Substitutions in a minibinder against a Deinococcus MPN domain protein

The starting design was a 71-residue helical minibinder, modelled against an MPN domain-containing protein from Deinococcus. All structures and binding outcomes here were estimated by computation, and none has been measured.

Target sequence: MILRIPEVLWKELWSHAFRDAPRECVGLLAGNGNLVQAVYPLINVAHDPTRQYFADPQRLVRAMKVMQSEGMELLGIYHSHPNGPSVPSMTDVRNAEYDVPYLILNLRDAEVGAYLLPSKEQVDVQVA

Starting binder sequence: MDREILEAAFRAMLRMGATGDLYELVRRVFPDTFDDRELAIIAEAVQEFQAGEGRRYPTLEDFFDDVAARQ

Structure prediction before any mutation:
């Protein structure tokens, strides 16, 4: 499986992640097929946001309504690990709710991993 | 009615540990988002899941689809 992300949207992901640090950021990737066409930054409302993420429910639902109204579907979910590796934690695996790639941005090492959860099958990300 | 969006709301309510008057809680969490029928679907799904009804389904999606279809 390959997820394609235009460079301008790729930069938006990293911008969001760095802006929110040391808090974990969270957001949605929308588009059609395997091509991301929009990024929806969300608000992390987890009780311990430097180590966990929980997307604000109202903003999540509103973003999904907007992407649908624009003829897009959910293609991925991203979150950041400001000081952790670009691999899913046990908590990330337990809390995965959607059958789409989860992108994990490691801010310290500027690395990204993408996974289907709970299987941890890796997804290839192509920046264009 | 957009089933994917209703399901996302249902999952969010479960994740936050929703309790009490579920209909009113869903209305407060999602102001001006859903009509009364949609709110009832979400609240009923949460209530039934917390009562253990979800265990009879292979996936949460299957459970929610069945609850939503009854409305």
């Amino acid at each position: 499986m390959i997820l394609r992300i235009p460079e301008v949207l790729w930069k938006e992901l990293w911008s969001h992640a760095f802006r929110d640090a040391p808090r974990e950021c969270v957001g949605l990737l929308a588009g059609n097929g395997n091509l991301v066409q929009a990024v929806y930054p969300l608000i992390n409302v987890a009780h311990d946001p430097t180590r966990q993420y929980f997307a604000d429910p109202q903003r999540l639902v509103r973003a999904m309504k907007v992407m649908q109204s624009e003829g897009m579907e959910l293609l991925g979910i991203y979150h950041s690990h400001p000081n952790g590796p670009s691999v899913p934690s046990m908590t990330d695996v337990r809390n995965a709710e959607y059958d789409v790639p989860y992108l994990i941005l490691n801010l310290r090492d500027a690395e990204v991993g993408a996974y289907l959860l709970p299987s941890k099958e890796q997804v290839d990300v192509q920046v264009a | 009615m957009d089933r994917e969006i209703l399901e996302a709301a249902f999952r969010a309510m479960l994740r936050m540990g929703a309790t009490g008057d579920l209909y009113e809680l869903v209305r407060r969490v999602f102001p001006d988002t859903f009509d009364d029928r949609e709110l009832a679907i979400i609240a009923e799904a949460v209530q039934e899941f917390q009562a253990g009804e979800g265990r009879r389904y292979p996936t949460l999606e299957d459970f929610f689809d069945d609850v939503a279809a009854r409305q």

The binder's first helix lay along the target. Its Asp2 hydrogen-bonded to target Gln68, Ile5 rested against Met64 and Lys65, Arg11 against Glu97, and Ala12 against Pro57. Binder Arg15 and Met16 met the target loop carrying Tyr53 and Phe54. Binder Val29, in the second helix, and the following loop through Phe34 covered the target helix from Pro57 to Lys65. Each step changed only the binder and was compared with the parent, meaning the best design up to that point.

The first step was p.Thr33Leu, in the binder loop, where threonine made a backbone hydrogen bond to target Lys65. The binder bearing it outperformed the parent in the prediction and became the new parent. Leucine kept that bond and added packing against target Gln58, Val61 and Lys65. The added nonpolar contact probably outweighed the loss of a backbone hydrogen bond between binder Pro31 and target Arg62.

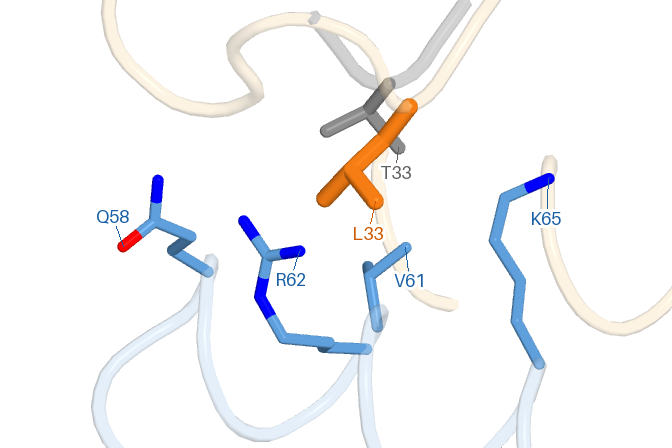
p.Thr33Leu with target Gln58, Val61, Arg62 and Lys65; in the close-ups the old side chain is gray, the new one orange and target residues blue. Dashes in these pictures mark polar contacts in a single prediction; the discussion ignores those that don't recur across predictions.

Next came p.Ala12Gly/p.Phe34Trp. The alanine touched target Pro57, and the phenylalanine touched Val61. With both applied, predicted binding was greatly reduced, and the binder could not be placed reliably. Glycine can destabilize a helix and tryptophan might crowd the loop, but their effects could not be separated.

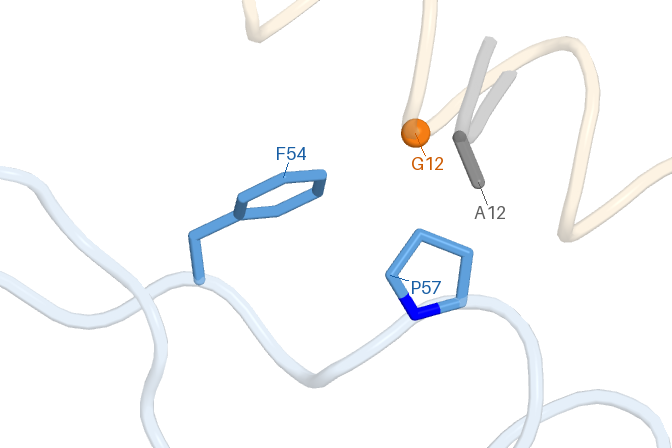
p.Ala12Gly, laid onto the parent's pose, with target Phe54 and Pro57.

The substitution p.Arg15Ile replaced a first-helix arginine that hydrogen-bonded to the backbone of target Tyr53 and lay against Phe54 and Asn95. The model suggested that it severely hindered recognition, leaving no dependable bound arrangement. A short, branched, uncharged side chain probably suited this partly polar site poorly.

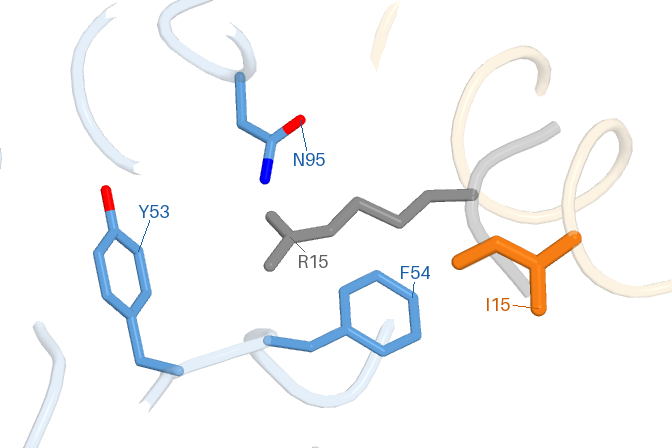
p.Arg15Ile, laid onto the parent's pose, with target Tyr53, Phe54 and Asn95.

In p.Asp2Glu/p.Arg15Lys, the same arginine was changed along with the aspartate bonded to target Gln68. This binder was predicted to perform much like the parent, which was retained. Glu2 only grazed Gln68, and Lys15 kept just the Phe54 contact. The original hydrogen bonds thus appeared dispensable, and a long, flexible, positive side chain may have been enough at position 15.

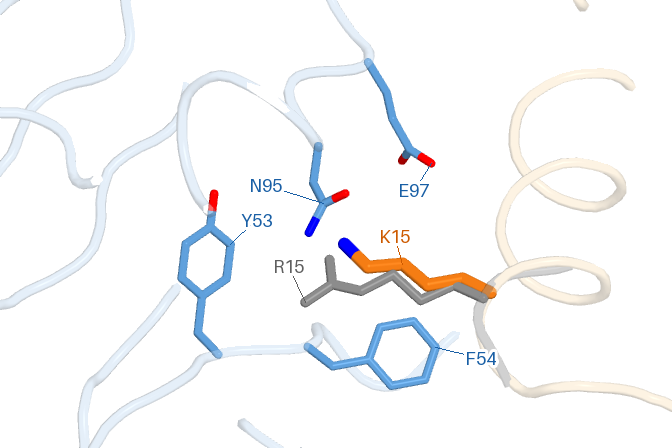
p.Arg15Lys with target Tyr53, Phe54, Asn95 and Glu97.

The step p.Phe30Ile/p.Leu33Phe changed two loop residues. Phe30 covered target Pro57, Gln58 and Val61, while Leu33 lay against Gln58, Val61 and Lys65. With the pair applied, binding was expected to fall sharply, and no trustworthy complex emerged. Both positions stayed hydrophobic, so shape probably mattered, though either change could have been responsible.

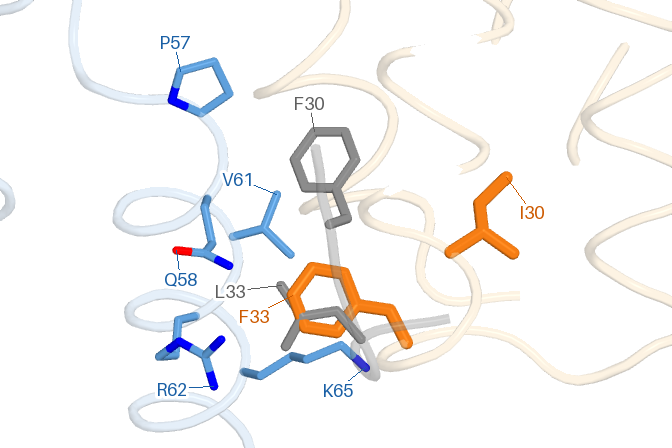
p.Phe30Ile/p.Leu33Phe, laid onto the parent's pose, with target Pro57, Gln58, Val61, Arg62 and Lys65.

The substitution p.Ala8Asp altered a first-helix alanine that, in this parent, touched target Met64. The model indicated much poorer recognition and found no convincing placement. Burying a carboxylate against methionine would cost it its surrounding water, and nearby target Glu97 might have added repulsion.

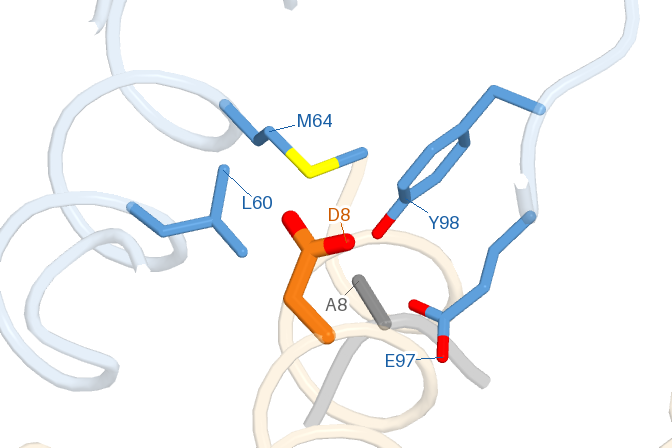
p.Ala8Asp, laid onto the parent's pose, with target Leu60, Met64, Glu97 and Tyr98.

With p.Phe34Leu, the loop ring resting on target Val61 was changed on its own. The resulting binder was predicted to underperform the parent by a wide margin. Leu34 made no consistent contact with the target, and binder Leu33 lost its packing on target Lys65. The ring probably both reached the target and supported its neighbor.

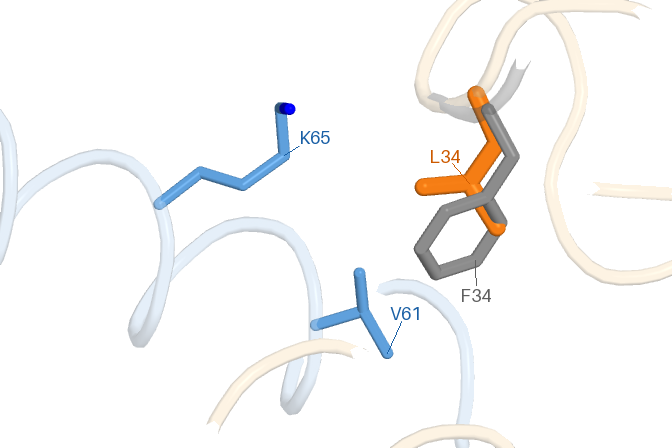
p.Phe34Leu with target Val61 and Lys65.

The next step, p.Val29Lys, replaced the second-helix valine that touched target Pro57. With it applied, modelled binding was much weaker. Lys29 made a backbone hydrogen bond to target Gln58, and salt bridges appeared from binder Arg15 to target Glu97 and from binder Glu38 to target Lys65. However, binder Ala8 left target Met64, and Arg15 left Tyr53 and Asn95. The binder seemed to have shifted, gaining charge pairs that did not repay the lost fit.

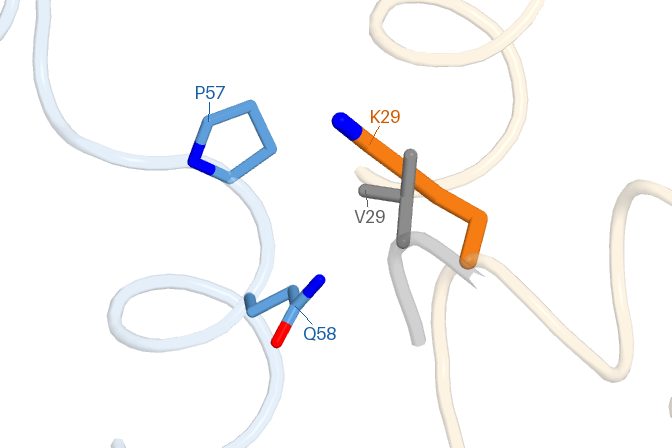
p.Val29Lys with target Pro57 and Gln58.

In p.Leu33Ala/p.Phe34Ile, both loop residues lay on target Val61, with the leucine also reaching Gln58 and Lys65. The model suggested a severe loss of recognition and gave no reliable docking. Shrinking both probably stripped away too much nonpolar cover, although neither could be blamed individually.

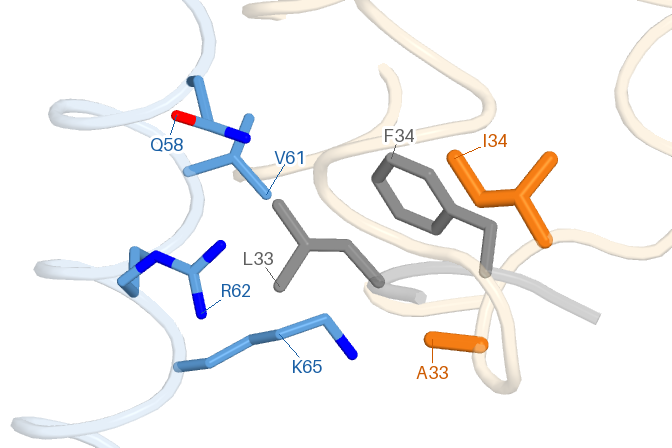
p.Leu33Ala/p.Phe34Ile, laid onto the parent's pose, with target Gln58, Val61, Arg62 and Lys65.

The substitution p.Ala8Val returned to the alanine beside target Met64. The binder bearing it was predicted to outperform the parent and was carried forward. Valine packed against target Leu60 and Tyr98 as well as Met64, while binder Glu4 gained a hydrogen bond to target Gln68 and binder Ile5 came to rest against that same residue. Valine apparently filled a hydrophobic hollow that alanine left partly empty and aspartate could not suit.

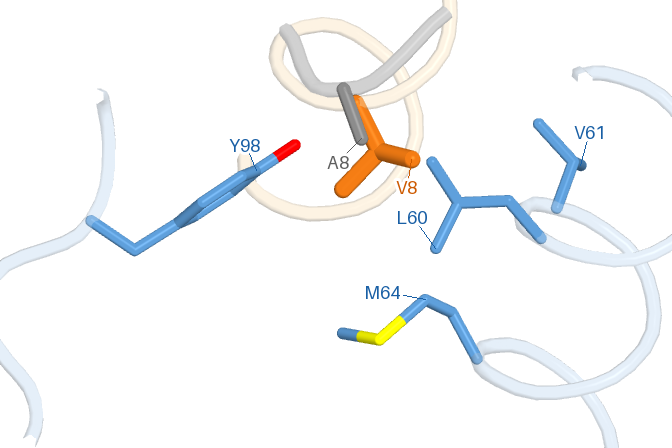
p.Ala8Val with target Leu60, Val61, Met64 and Tyr98.

Then p.Arg15His changed the arginine contacting target Tyr53, Phe54 and Asn95. With it applied, expected binding dropped steeply. Histidine retained only the Phe54 contact. Lysine had done the same without an evident penalty, so the contacts did not explain the difference; histidine's shorter reach and largely neutral state might have.

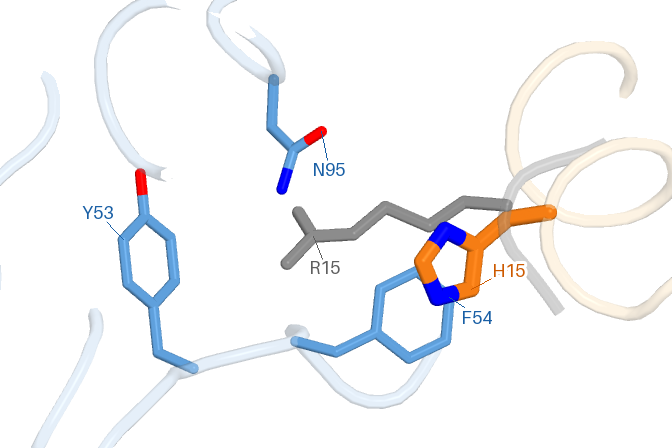
p.Arg15His with target Tyr53, Phe54 and Asn95.

The step p.Ala12Phe/p.Phe34Gln replaced the alanine against target Pro57 and the ring that now touched both Val61 and Lys65. The model suggested that recognition was badly impaired, with no credible bound position. Phenylalanine may have been too large at position 12, but losing the ring at 34 had already looked costly by itself.

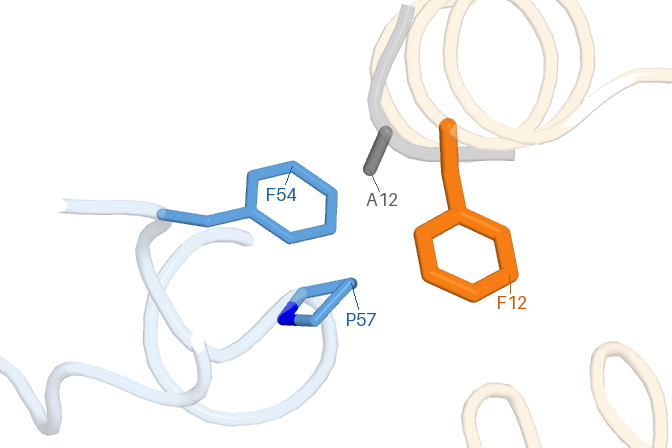
p.Ala12Phe with target Phe54 and Pro57.

In p.Ala12Ser/p.Ala40Arg, the alanine against target Pro57 was changed together with a third-helix alanine that had no regular target contact. This binder outperformed the parent in the prediction, and both substitutions were kept. Ser12 still touched Pro57, and Arg40 made no lasting contact. The contacts did not account for the gain, and neither substitution could be credited alone.

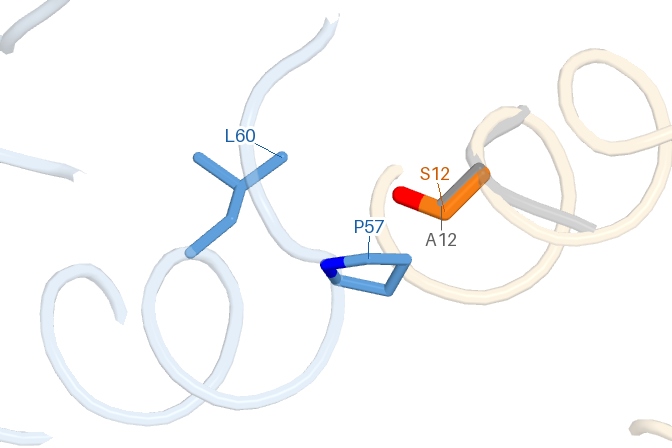
p.Ala12Ser with target Pro57 and Leu60.

Next was p.Glu4Lys/p.Ile5Thr, early in the first helix. The glutamate touched target Met64 and hydrogen-bonded to Gln68, while the isoleucine lay against Met64, Lys65 and Gln68. With the pair applied, predicted binding was reduced. Lys4 merely brushed Met64, and Thr5 kept only Lys65. Binder Val29 also lost target Pro57, and binder Leu33 lost target Gln58, suggesting that the two changes together loosened the fit more widely.

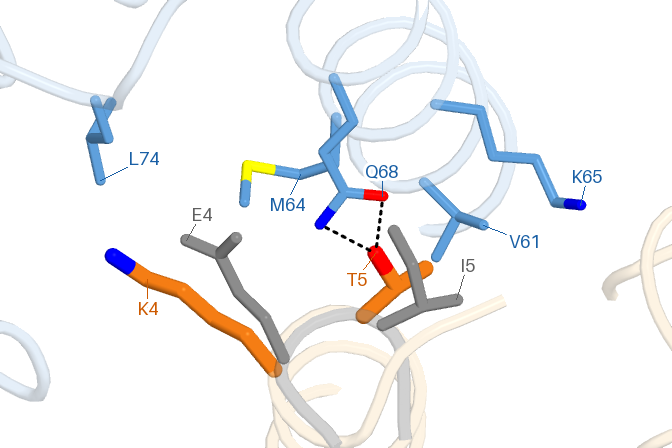
p.Glu4Lys/p.Ile5Thr with target Val61, Met64, Lys65, Gln68 and Leu74.

The step p.Val8Leu/p.Phe30Leu changed the valine among target Leu60, Met64 and Tyr98 and the ring over Pro57, Gln58 and Val61. The model pointed to far weaker recognition and could not settle on a complex. Leucine might have overfilled the first site, underfilled the second, or both.

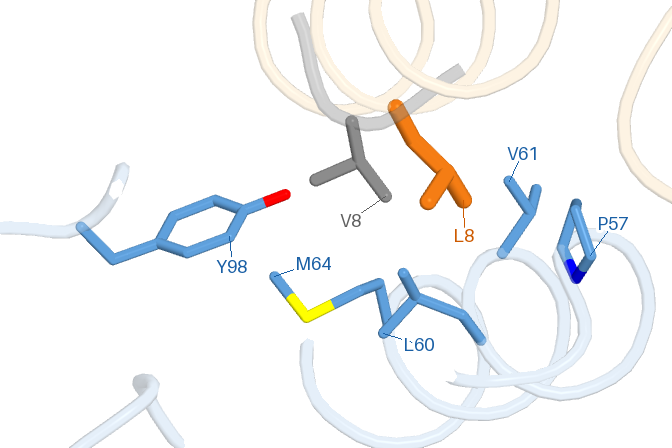
p.Val8Leu/p.Phe30Leu, laid onto the parent's pose, with target Pro57, Leu60, Val61, Met64 and Tyr98.

The substitution p.Phe30Tyr added a hydroxyl to that same ring over target Pro57, Gln58 and Val61. The binder bearing it was predicted to perform like the parent and was not adopted. Tyrosine preserved those contacts, suggesting that the ring did the work and the hydroxyl was simply tolerated.

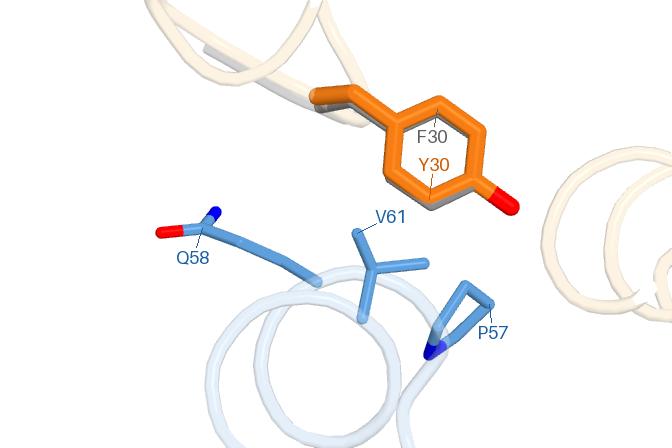
p.Phe30Tyr with target Pro57, Gln58 and Val61.

In p.Phe30Val, a small branched side chain took the ring's place on that patch. With it applied, computed binding was greatly reduced, and the binder's placement became uncertain. This single change supported a need for a broad aromatic face at position 30, consistent with the paired steps that had put isoleucine or leucine there.

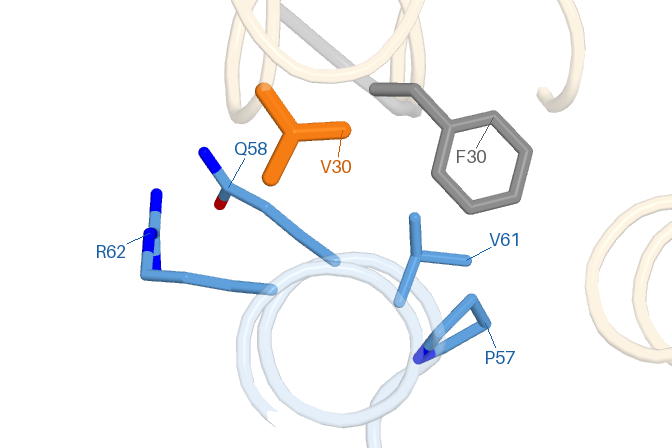
p.Phe30Val, laid onto the parent's pose, with target Pro57, Gln58, Val61 and Arg62.

The substitution p.Val29Asn revisited the valine touching target Pro57. The model suggested that it hindered recognition. Asn29 lost that contact and only skimmed target Gln58, although binder Met16 now reached Pro57. As with lysine, a polar side chain seemed a poor partner for the proline's nonpolar ring.

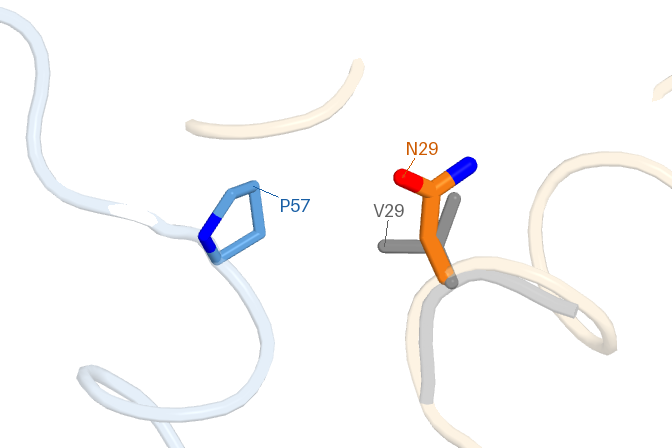
p.Val29Asn with target Pro57.

The step p.Arg15Phe/p.Phe34Leu replaced the arginine at target Tyr53, Phe54 and Asn95 and the ring on Val61 and Lys65. This binder was predicted to fall far short of the parent. Phe15 packed against Phe54 and Asn95 without the Tyr53 hydrogen bond, Leu34 scarcely reached Val61 or Lys65, and binder Arg11 gained a salt bridge to target Glu97. Since p.Phe34Leu alone had been very costly, the effect of Phe15 remained unclear.

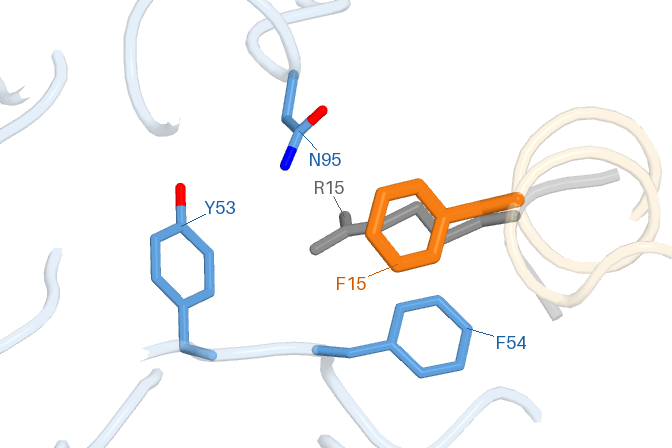
p.Arg15Phe with target Tyr53, Phe54 and Asn95.

The best design overall carried p.Ala8Val/p.Ala12Ser/p.Thr33Leu/p.Ala40Arg. It was predicted to bind far better than the starting design, and its interface was modelled with confidence.

Final binder sequence: MDREILEVAFRSMLRMGATGDLYELVRRVFPDLFDDRELRIIAEAVQEFQAGEGRRYPTLEDFFDDVAARQ

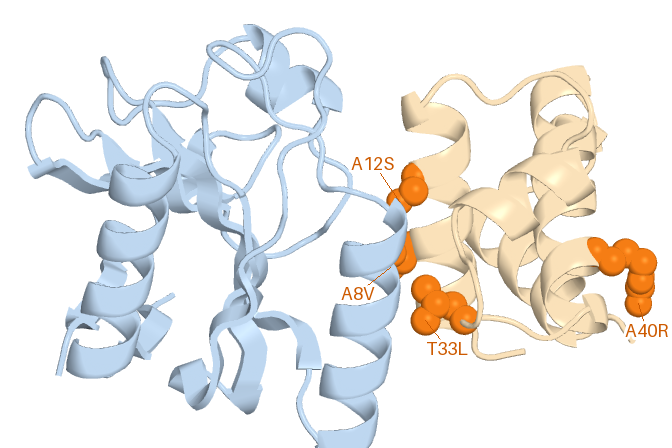
The final complex, with the target pale blue, the binder pale orange and side chains that differ from the start shown as orange spheres.

Overall, the predictions favored close nonpolar packing along the target helix around Pro57, Leu60, Val61 and Met64. In the binder, that meant valine at 8 for the Leu60, Met64 and Tyr98 hollow, and valine at 29 against Pro57. In the loop it meant phenylalanine or tyrosine at 30, leucine at 33 and phenylalanine at 34, all meeting target Val61. Binder position 15 appeared to need a long positive side chain, arginine or perhaps lysine, beside target Phe54. Evidence from paired changes also favored keeping Glu4 and Ile5 near target Met64 and Gln68, and a small residue at 12, with Ser12 helping only as tested alongside Arg40. The predictions argued against aspartate at 8, polar residues at 29, isoleucine or histidine at 15, and smaller aliphatic replacements for the rings at 30 and 34. New salt bridges did not rescue modelled binding when that packing was disturbed.